# Side-chain swaps in a minibinder against a SnoaL-like protein

The target, a SnoaL-like domain-containing protein from Pseudonocardiaceae: MQTTVHRLYAALAAGDVPAAAAVLRPDAVLHVPGTHPLAGEHAGIPAILEFLSATRARSDAGERIDVLDVLDGRDHVAVYCRVRAERGPATLDNPTVHLLRLEDDRVAEIWFHNREQAPVDAFWSGR

The starting binder, 65 residues long: SILAFRLYIHELTLEITAKEIKDAKSDKKRKKDEKMYEYWFKNYKKVLKKYEAWLARGGRGPDSD

The predicted pose of the binder on its target:
């Protein structure tokens, strides 16, 4: 398992903002698919941290990520996971792959590849 | 306030970029990281100016763009 990837997901699970920032390239980019308000490109550590803050603001307790498998490649790591969140009776249970590109032992790019995009769009649009 | 949060995360970004410059293993990498530091420092100054203006208003009014 890549030490950098383990550090990222441990930091996310702990809500440890400095630790999460420390595993990112300062010019890292997060690509969030969909049509919901949080979708799009989040470029740089500040934008990525604001994305994380926004998920906490739009849900009861932010996102919980259950890592199911980590698949190492040459320059990429595929993280197969299940992302859960709640907002009152509304729930998200999203099987997804986070594709991470690493550069100099830091995360340089992240793409979310969701199994089903429509439920993700519905949840973050905040009905 | 959201401006205080934005200052904090920009300070983290500058600290991390400074560490990348210090740890750079080649002149090419170091020059890339120095340009990145200049970019984030410019953004930090923009947020700081907004924060100082917000404080000058007694912490009143919009604290975001």
């Amino acid at each position: 398992m890549q030490t950098t990837v383990h550090r990222l997901y441990a930091a996310l699970a702990a809500g440890d903002v400095p630790a999460a920032a420390a595993v990112l390239r300062p010019d890292a980019v997060l690509h969030v698919p969909g049509t919901h308000p949080l979708a799009g490109e989040h470029a740089g550590i500040p934008a990525i941290l604001e994305f994380l803050s926004a998920t906490r603001a739009r849900s009861d307790a932010g996102e919980r990520i259950d890592v199911l498998d980590v698949l190492d490649g040459r320059d990429h790591v595929a993280v197969y996971c299940r992302v859960r969140a709640e907002r009152g009776p509304a729930t998200l249970d999203n099987p997804t792959v986070h594709l991470l590109r690493l550069e100099d032992d830091r995360v340089a790019e992240i793409w979310f590849h969701n199994r089903e995009q429509a439920p993700v769009d519905a949840f973050w649009s905040g009905r | 306030s959201i401006l205080a949060f934005r200052l904090y995360i920009h300070e983290l970004t500058l600290e991390i970029t400074a560490k990348e410059i210090k740890d750079a293993k080649s002149d090419k990498k170091r020059k890339k990281d120095e340009k990145m530091y200049e970019y984030w420092f410019k953004n930090y100054k923009k947020v700081l100016k907004k924060y100082e203006a917000w404080l000058a208003r007694g912490g009143r009014g919009p604290d975001s763009d």

The target site combines helical residues (Val17, Pro18, Ala21, Ala22, Ile45, Pro46, Leu49, Glu50, Ser53) with a loop from Leu24 to Asp27. Nearby lie Ala43, Gly44 and the charged Glu103, Asp104 and Arg106. The binder's first helix crosses the site from Phe5 to Glu20, and its second contributes Lys29, Lys32, Asp33, Met36 and Trp40.

Nothing here was measured: all structures and effects on binding are computed. Each step makes its swaps in the incumbent, the best design so far, and is compared with it.

## Step 1: I9V + S64R

Hypothetically, would I9V + S64R make the binder worse or better at binding the target?

Result: Far better, by prediction, and this variant becomes the incumbent. In the binder's first helix, Ile9 lies against target Pro46, Leu49 and Glu50; the shorter Val9 keeps the first two. Binder Phe5, Arg6 and Trp40 add contacts with target Leu49, Glu50 and Pro26, respectively. Binder Lys29 leaves target Asp104, and binder Asp33 loses its salt bridge to target Arg25.

Valine may let the helix settle more closely. Position 64, in a binder loop, has no lasting target contact as serine or arginine, but neither swap is tested alone, so the credit cannot be assigned.

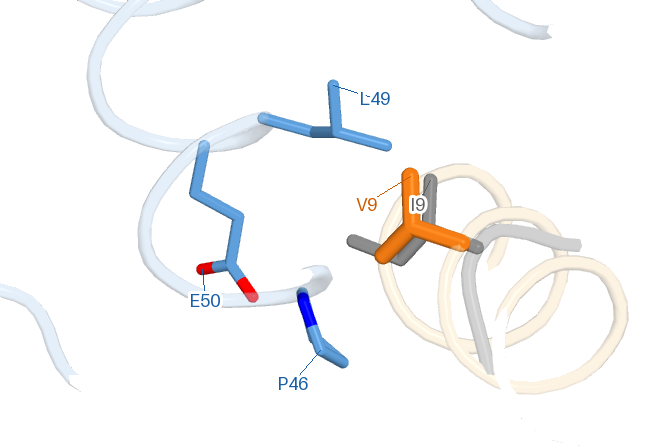
I9V beside target Pro46, Leu49 and Glu50, with the old side chain gray, the new one orange and target residues blue. Each close-up shows one of several predicted models, with close polar atoms joined by dashes; a bond that most other predictions lack is treated as absent in the text.

## Step 2: L12N + E20N

What happens to predicted binding when the binder carries L12N + E20N?

Result: It deteriorates sharply. In the incumbent, binder Leu12 rests on target Pro18, and binder Glu20 forms a salt bridge with target Arg106. The variant cannot be placed reliably on the target. Asparagine removes a hydrophobic surface at one position and a charge at the other, and either could be responsible.

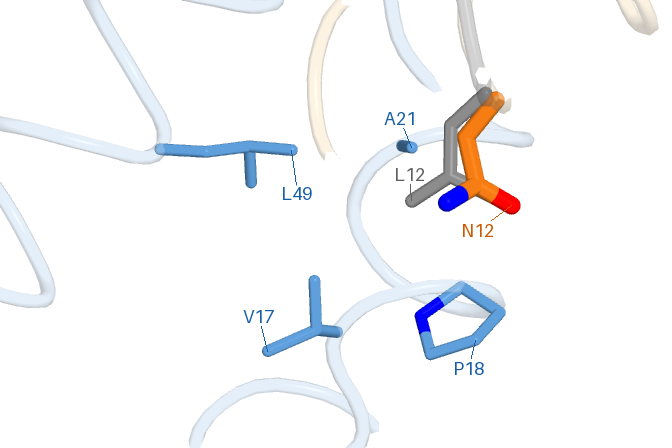
L12N laid onto the earlier pose, with target Val17, Pro18, Ala21 and Leu49.

## Step 3: I16L + M36Y

What is the expected affinity change for I16L + M36Y?

Result: A large decrease. Binder Ile16 sits among target Ala21, Ala22, Pro26 and Ile45, while Met36, on the binder's second helix, covers target Pro26 and Asp27. No dependable complex emerges after the swaps. Leucine branches farther from the backbone than isoleucine, and tyrosine is bulkier and stiffer than methionine, so either might fit poorly around target Pro26.

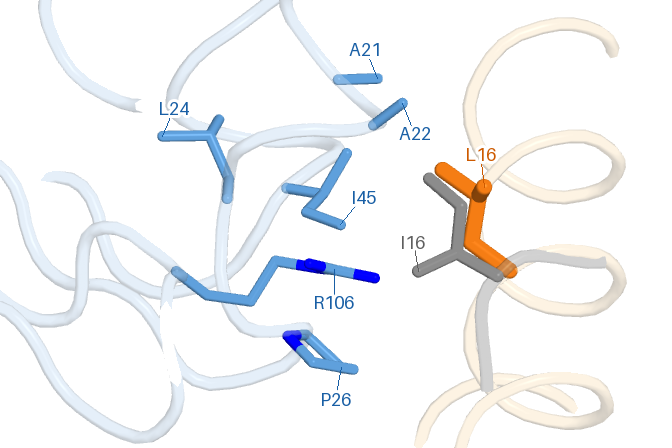
I16L with target Ala21, Ala22, Leu24, Pro26, Ile45 and Arg106.

## Step 4: F5L + K29E

Weaker or stronger, in the model: the binder with F5L + K29E?

Result: Much weaker. Binder Phe5 spreads over target Leu49, Glu50 and Ser53, and binder Lys29 sits near the similarly charged target Arg25. Glutamate might seem a natural partner for that arginine, but the target's acidic Asp104 is also nearby, and leucine offers less surface than phenylalanine. The variant's position is uncertain, and the two effects cannot be separated.

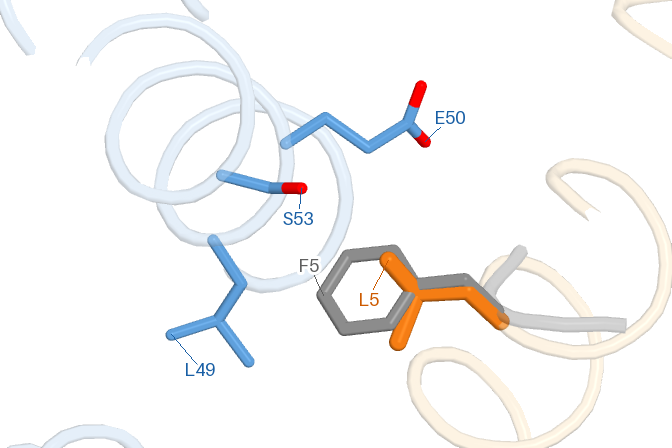
F5L laid onto the earlier pose, with target Leu49, Glu50 and Ser53.

## Step 5: E20G

Is E20G predicted to impair binding?

Result: Yes, severely. Binder Glu20 lies along target Arg106 and pairs with its charge; with glycine, the model finds no convincing docked arrangement. Glycine can supply neither interaction and tends to destabilize helices, so both the interface and the binder's first helix may suffer.

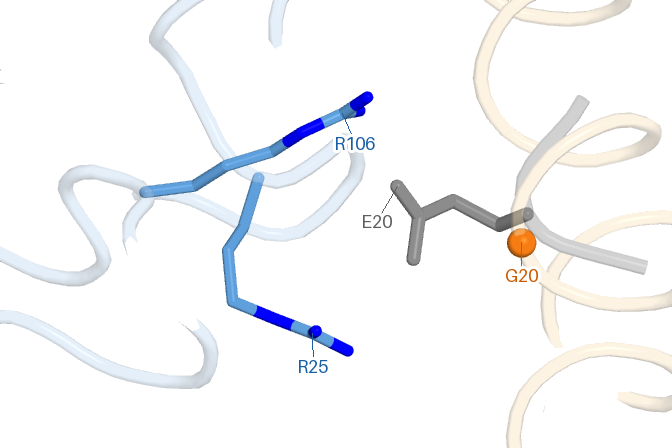
E20G with target Arg25 and Arg106.

## Step 6: H10M

Would H10M be expected to make binding worse or better?

Result: Far worse. Binder His10 touches target Pro46, and methionine does too. The difference appears elsewhere: binder Trp40 loses its hydrogen bond to the backbone of target Pro26. Histidine may help position that tryptophan or its helix in a way that a flexible, nonpolar chain cannot.

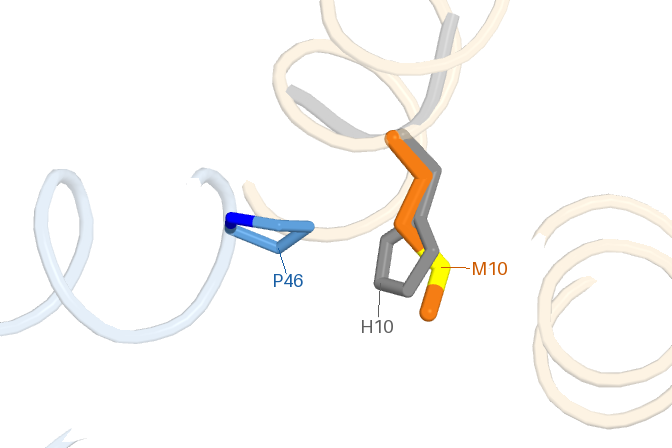
H10M with target Pro46.

## Step 7: F5M + M36L

How does modelled binding respond to F5M + M36L?

Result: It falls steeply, and the variant has no trustworthy placement. Both swaps stay hydrophobic but change shape. The binder gives up a flat ring over target Leu49, Glu50 and Ser53, and trades a long, pliable chain for a branched one over target Pro26 and Asp27. Hydrophobicity alone seems insufficient for at least one of these positions.

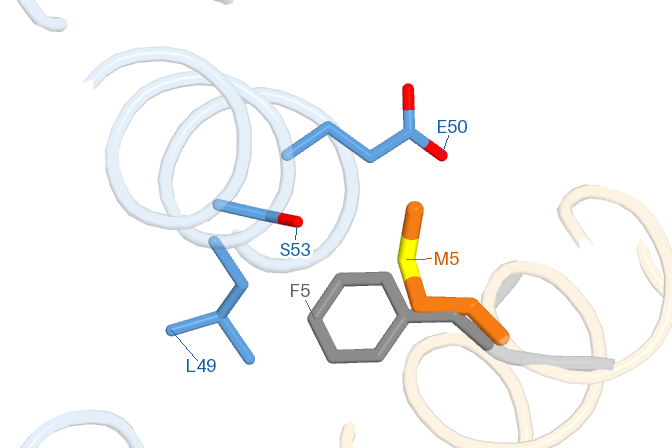
F5M with target Leu49, Glu50 and Ser53.

## Step 8: Y8W + L12K

What change in affinity is predicted for Y8W + L12K?

Result: A large drop. Binder Tyr8 only grazes target Val17 and Pro18, and binder Leu12, one helical turn along, leans on the same proline. The model cannot dock the variant with assurance. Lysine brings a charge to a nonpolar patch, and tryptophan may crowd it; their separate costs are unknown.

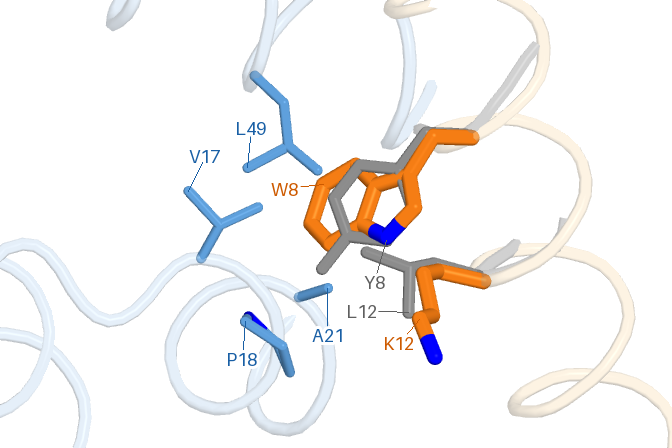
Y8W + L12K laid onto the earlier pose, with target Val17, Pro18, Ala21 and Leu49.

## Step 9: I16D

Is the binder with I16D predicted to be weaker or stronger?

Result: Much weaker, with no reliable bound structure. Binder Ile16 contacts only nonpolar target residues: Ala21, Ala22, Pro26 and Ile45. Burying aspartate there would probably strip water from its charge without giving it a partner.

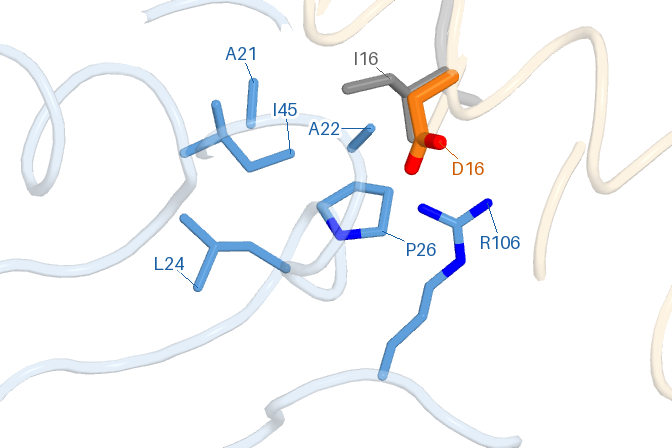
I16D laid onto the earlier pose, with target Ala21, Ala22, Leu24, Pro26, Ile45 and Arg106.

## Step 10: I16V

Does I16V impair modelled binding?

Result: No, it improves it, and the variant becomes the incumbent, retaining I9V + S64R. Binder Val16 keeps isoleucine's contacts with target Ala21, Pro26 and Ile45 but no longer reaches Ala22. Binder Leu12 now meets target Val17, and binder Lys29 returns to target Asp104. Valine preserves the nonpolar branch next to the backbone with one carbon fewer, which may let its neighbors approach more closely.

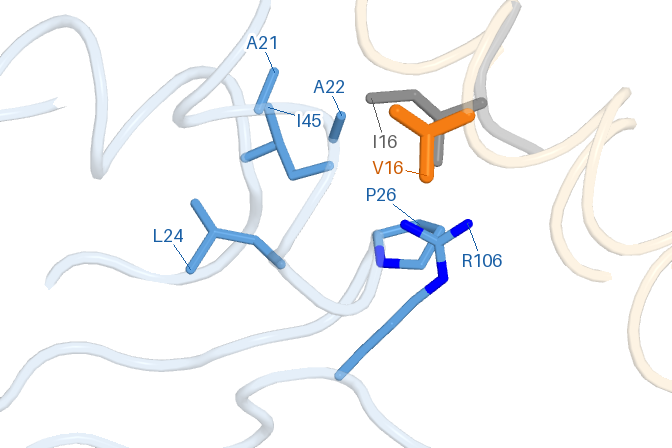
I16V with target Ala21, Ala22, Leu24, Pro26, Ile45 and Arg106.

## Step 11: K32D

Hypothetically, would K32D leave the binder worse or better at binding?

Result: Far worse, the model predicts. Binder Lys32, on the second helix, forms a salt bridge with target Glu103 despite lying near target Arg25. With aspartate, the complex is left undefined. The likely explanation is that attraction to Glu103 turns into repulsion, which any benefit near the arginine fails to offset.

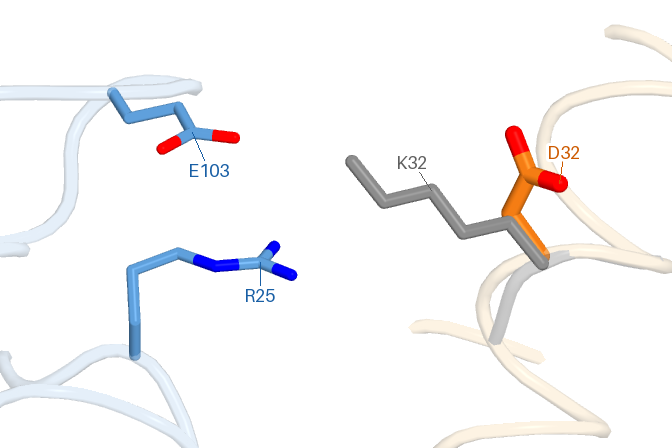
K32D laid onto the earlier pose, with target Arg25 and Glu103.

## Step 12: K29N

What happens to computed binding with K29N?

Result: It deteriorates greatly. Binder Lys29 lies against target Asp104 and near target Arg25, whereas asparagine makes no persistent target contact. Binder Thr13 also loses touch with target Pro26. Lysine's reach toward the aspartate apparently outweighs the cost of a nearby positive charge.

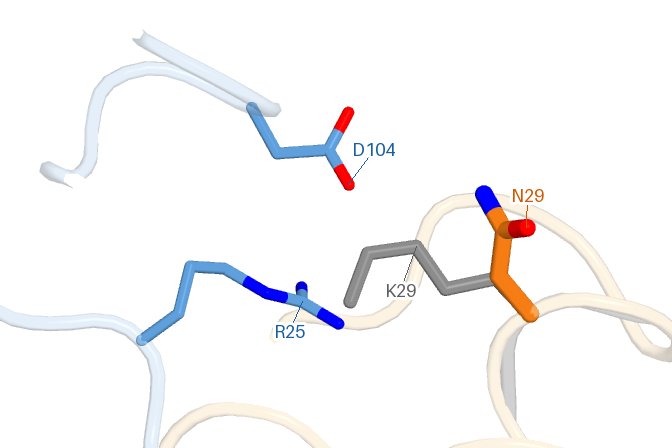
K29N with target Arg25 and Asp104.

## Step 13: E20N

What is the expected affinity change for E20N?

Result: A decrease. In this incumbent, binder Glu20 forms salt bridges with target Arg25 and Arg106; asparagine manages only a hydrogen bond to Arg106. Binder Lys29 moves clear of target Arg25 and forms a salt bridge with target Asp104, while binder Leu12 leaves target Val17.

A neutral polar group seems a partial substitute for the acid. The loss is milder than in step 2, which hints that L12N contributed there, although the incumbents differ.

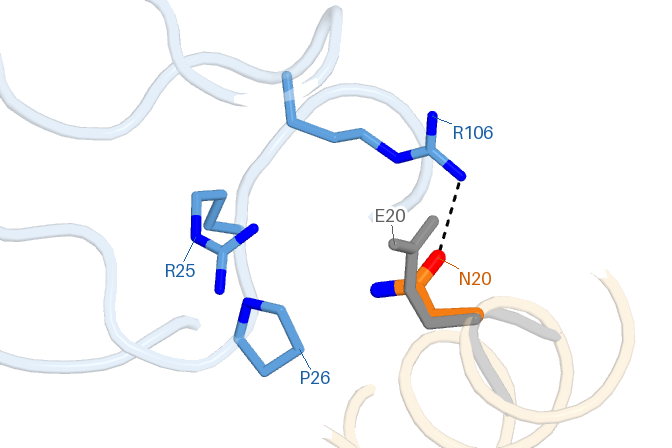
E20N with target Arg25, Pro26 and Arg106.

## Step 14: H10L + L12M

Weaker or stronger, by prediction: the binder with H10L + L12M?

Result: Far weaker. Both new side chains keep their predecessors' target partners: Pro46 for binder position 10, and Val17, Pro18 and Ala21 for position 12. Yet binder Thr13 loses target Pro26, binder Val16 loses target Ala21, and the hydrogen bond from binder Trp40 to the target backbone disappears. That bond also vanishes with H10M, which casts suspicion on removing histidine without clearing L12M.

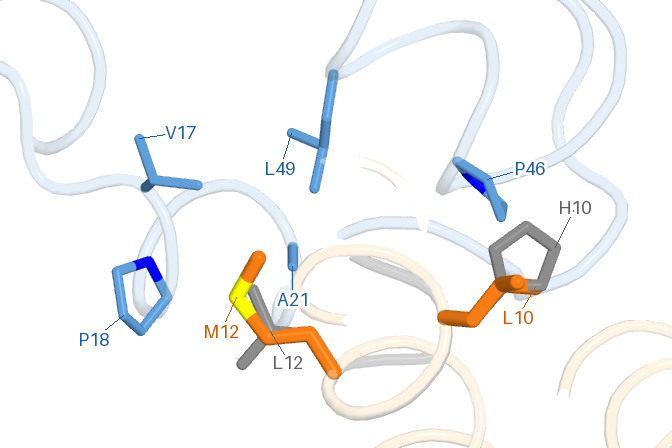
H10L + L12M with target Val17, Pro18, Ala21, Pro46 and Leu49.

## Step 15: T13F

Is T13F expected to impair binding?

Result: Yes, greatly. Binder Thr13 nestles against target Pro26, Ile45 and Pro46 in the middle of the interface. With phenylalanine, the binder's placement becomes doubtful. The ring is probably too large for this space and holds the helix away from the target.

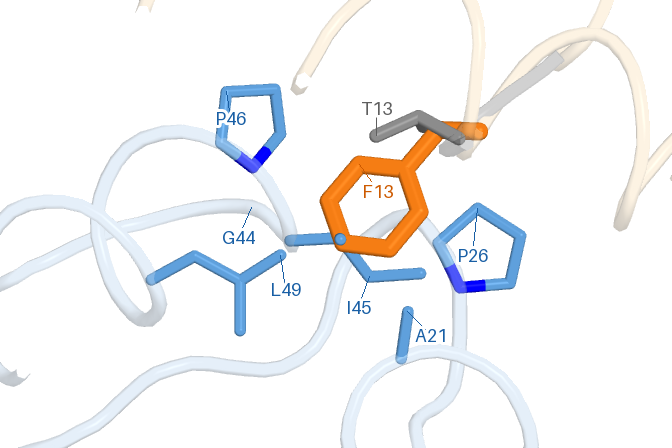
T13F laid onto the earlier pose, with target Ala21, Pro26, Gly44, Ile45, Pro46 and Leu49.

## Step 16: K29V

Would K29V make predicted binding worse or better?

Result: Much worse. Valine removes the positive charge near target Arg25 but gives up the contact with target Asp104, and binder Thr13 again separates from target Pro26. Polar asparagine and nonpolar valine thus behave alike, suggesting that the position needs lysine's length, its charge or both.

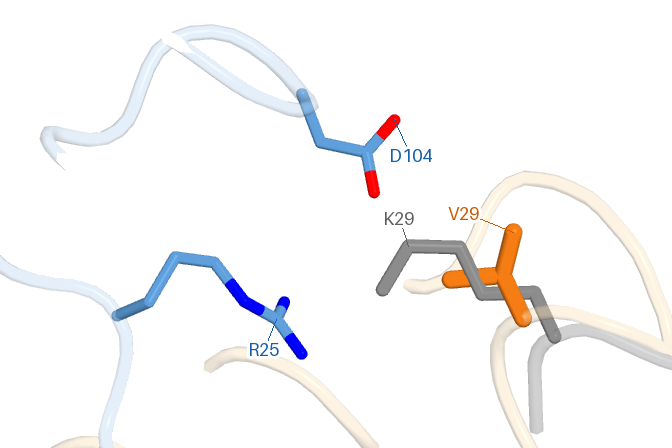
K29V with target Arg25 and Asp104.

## Step 17: F5L

What happens to modelled binding when the binder carries F5L alone?

Result: It declines sharply, leaving no credible bound arrangement. Leucine presumably cannot match the broad face that binder Phe5 presents to target Leu49, Glu50 and Ser53. This swap is therefore enough for a large loss here and might also account for step 4, where the effect of K29E remains unknown.

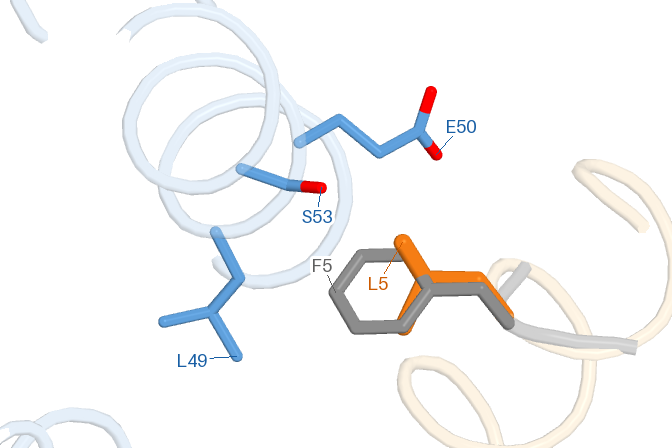
F5L laid onto the earlier pose, with target Leu49, Glu50 and Ser53.

## Step 18: Y8R + V16L

What affinity change is expected for Y8R + V16L?

Result: A large decrease, and the model cannot settle how the variant docks. Arginine puts a charge where binder Tyr8 brushes target Val17 and Pro18. Leucine adds bulk where binder Val16 meets target Ala21, Pro26 and Ile45. Both variants containing Leu16 fare badly, consistent with a tight space, but each carries a second swap.

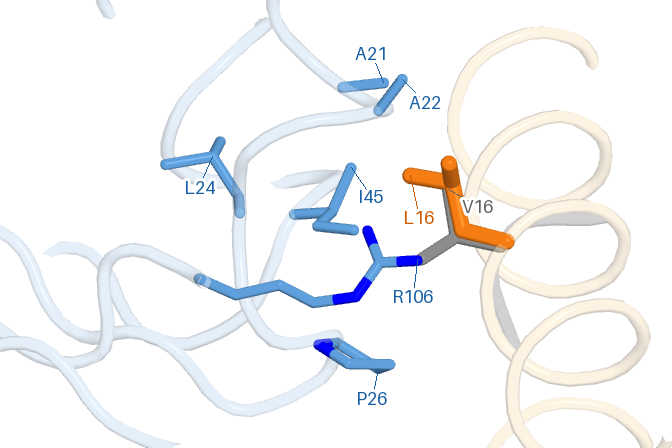
V16L laid onto the earlier pose, with target Ala21, Ala22, Leu24, Pro26, Ile45 and Arg106.

## Step 19: Y8K

Is the binder with Y8K computed to be weaker or stronger?

Result: Much weaker. Binder Tyr8 has only glancing contact with target Val17 and Pro18, and lysine maintains none. Binder Val16 loses target Ala21, and binder Trp40 loses its hydrogen bond to target Pro26. Tyrosine's slight direct contact does not explain so large an effect; the ring may help support the binder's shape.

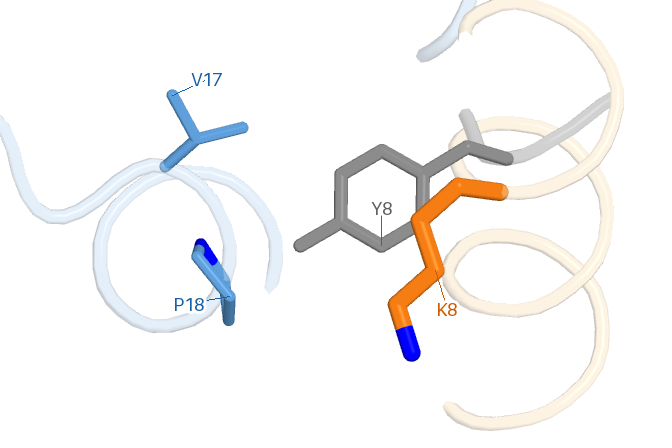
Y8K with target Val17 and Pro18.

## The final design: I9V + I16V + S64R

The best design comes from step 10. Its complex is modelled with confidence, and it is predicted to bind far better than the starting binder.

Final sequence: SILAFRLYVHELTLEVTAKEIKDAKSDKKRKKDEKMYEYWFKNYKKVLKKYEAWLARGGRGPDRD

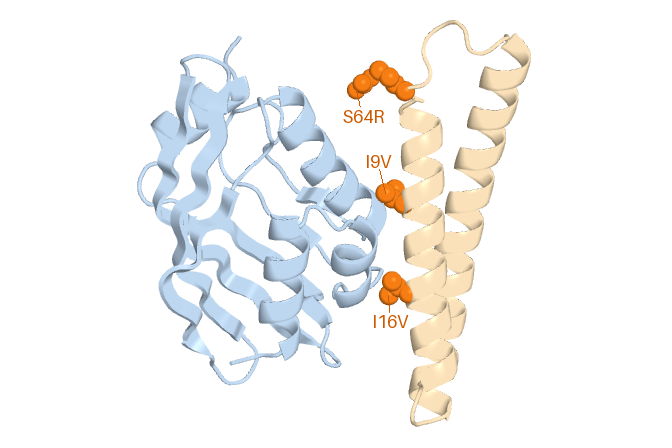
The final complex, with the target pale blue, the binder pale orange and the side chains that differ from the start as orange spheres.

## What this target wants

The predictions favor compact side chains along the middle of the binder's first helix. Val16 suits target Ala21, Pro26 and Ile45, and Thr13 fits against target Pro26, Ile45 and Pro46. Val9 lies on target Pro46 and Leu49, although its benefit is seen only together with S64R. Larger nonpolar groups flank this core: binder Phe5 over target Leu49, Glu50 and Ser53, Leu12 on target Val17, Pro18 and Ala21, and Met36 over target Pro26 and Asp27.

At the edges, the favored design matches charges: binder Glu20 with target Arg25 and Arg106, Lys32 with target Glu103, Lys29 beside target Asp104, and Arg6, never varied, with target Glu50. The predictions also favor keeping binder His10 and Tyr8, which may help preserve the hydrogen bond from binder Trp40 to the backbone of target Pro26.

They argue against a bulky ring at binder position 13, an acid at 16 or 32, a neutral residue at 20, a short one at 29, and giving up the aromatic rings at 5 and 8.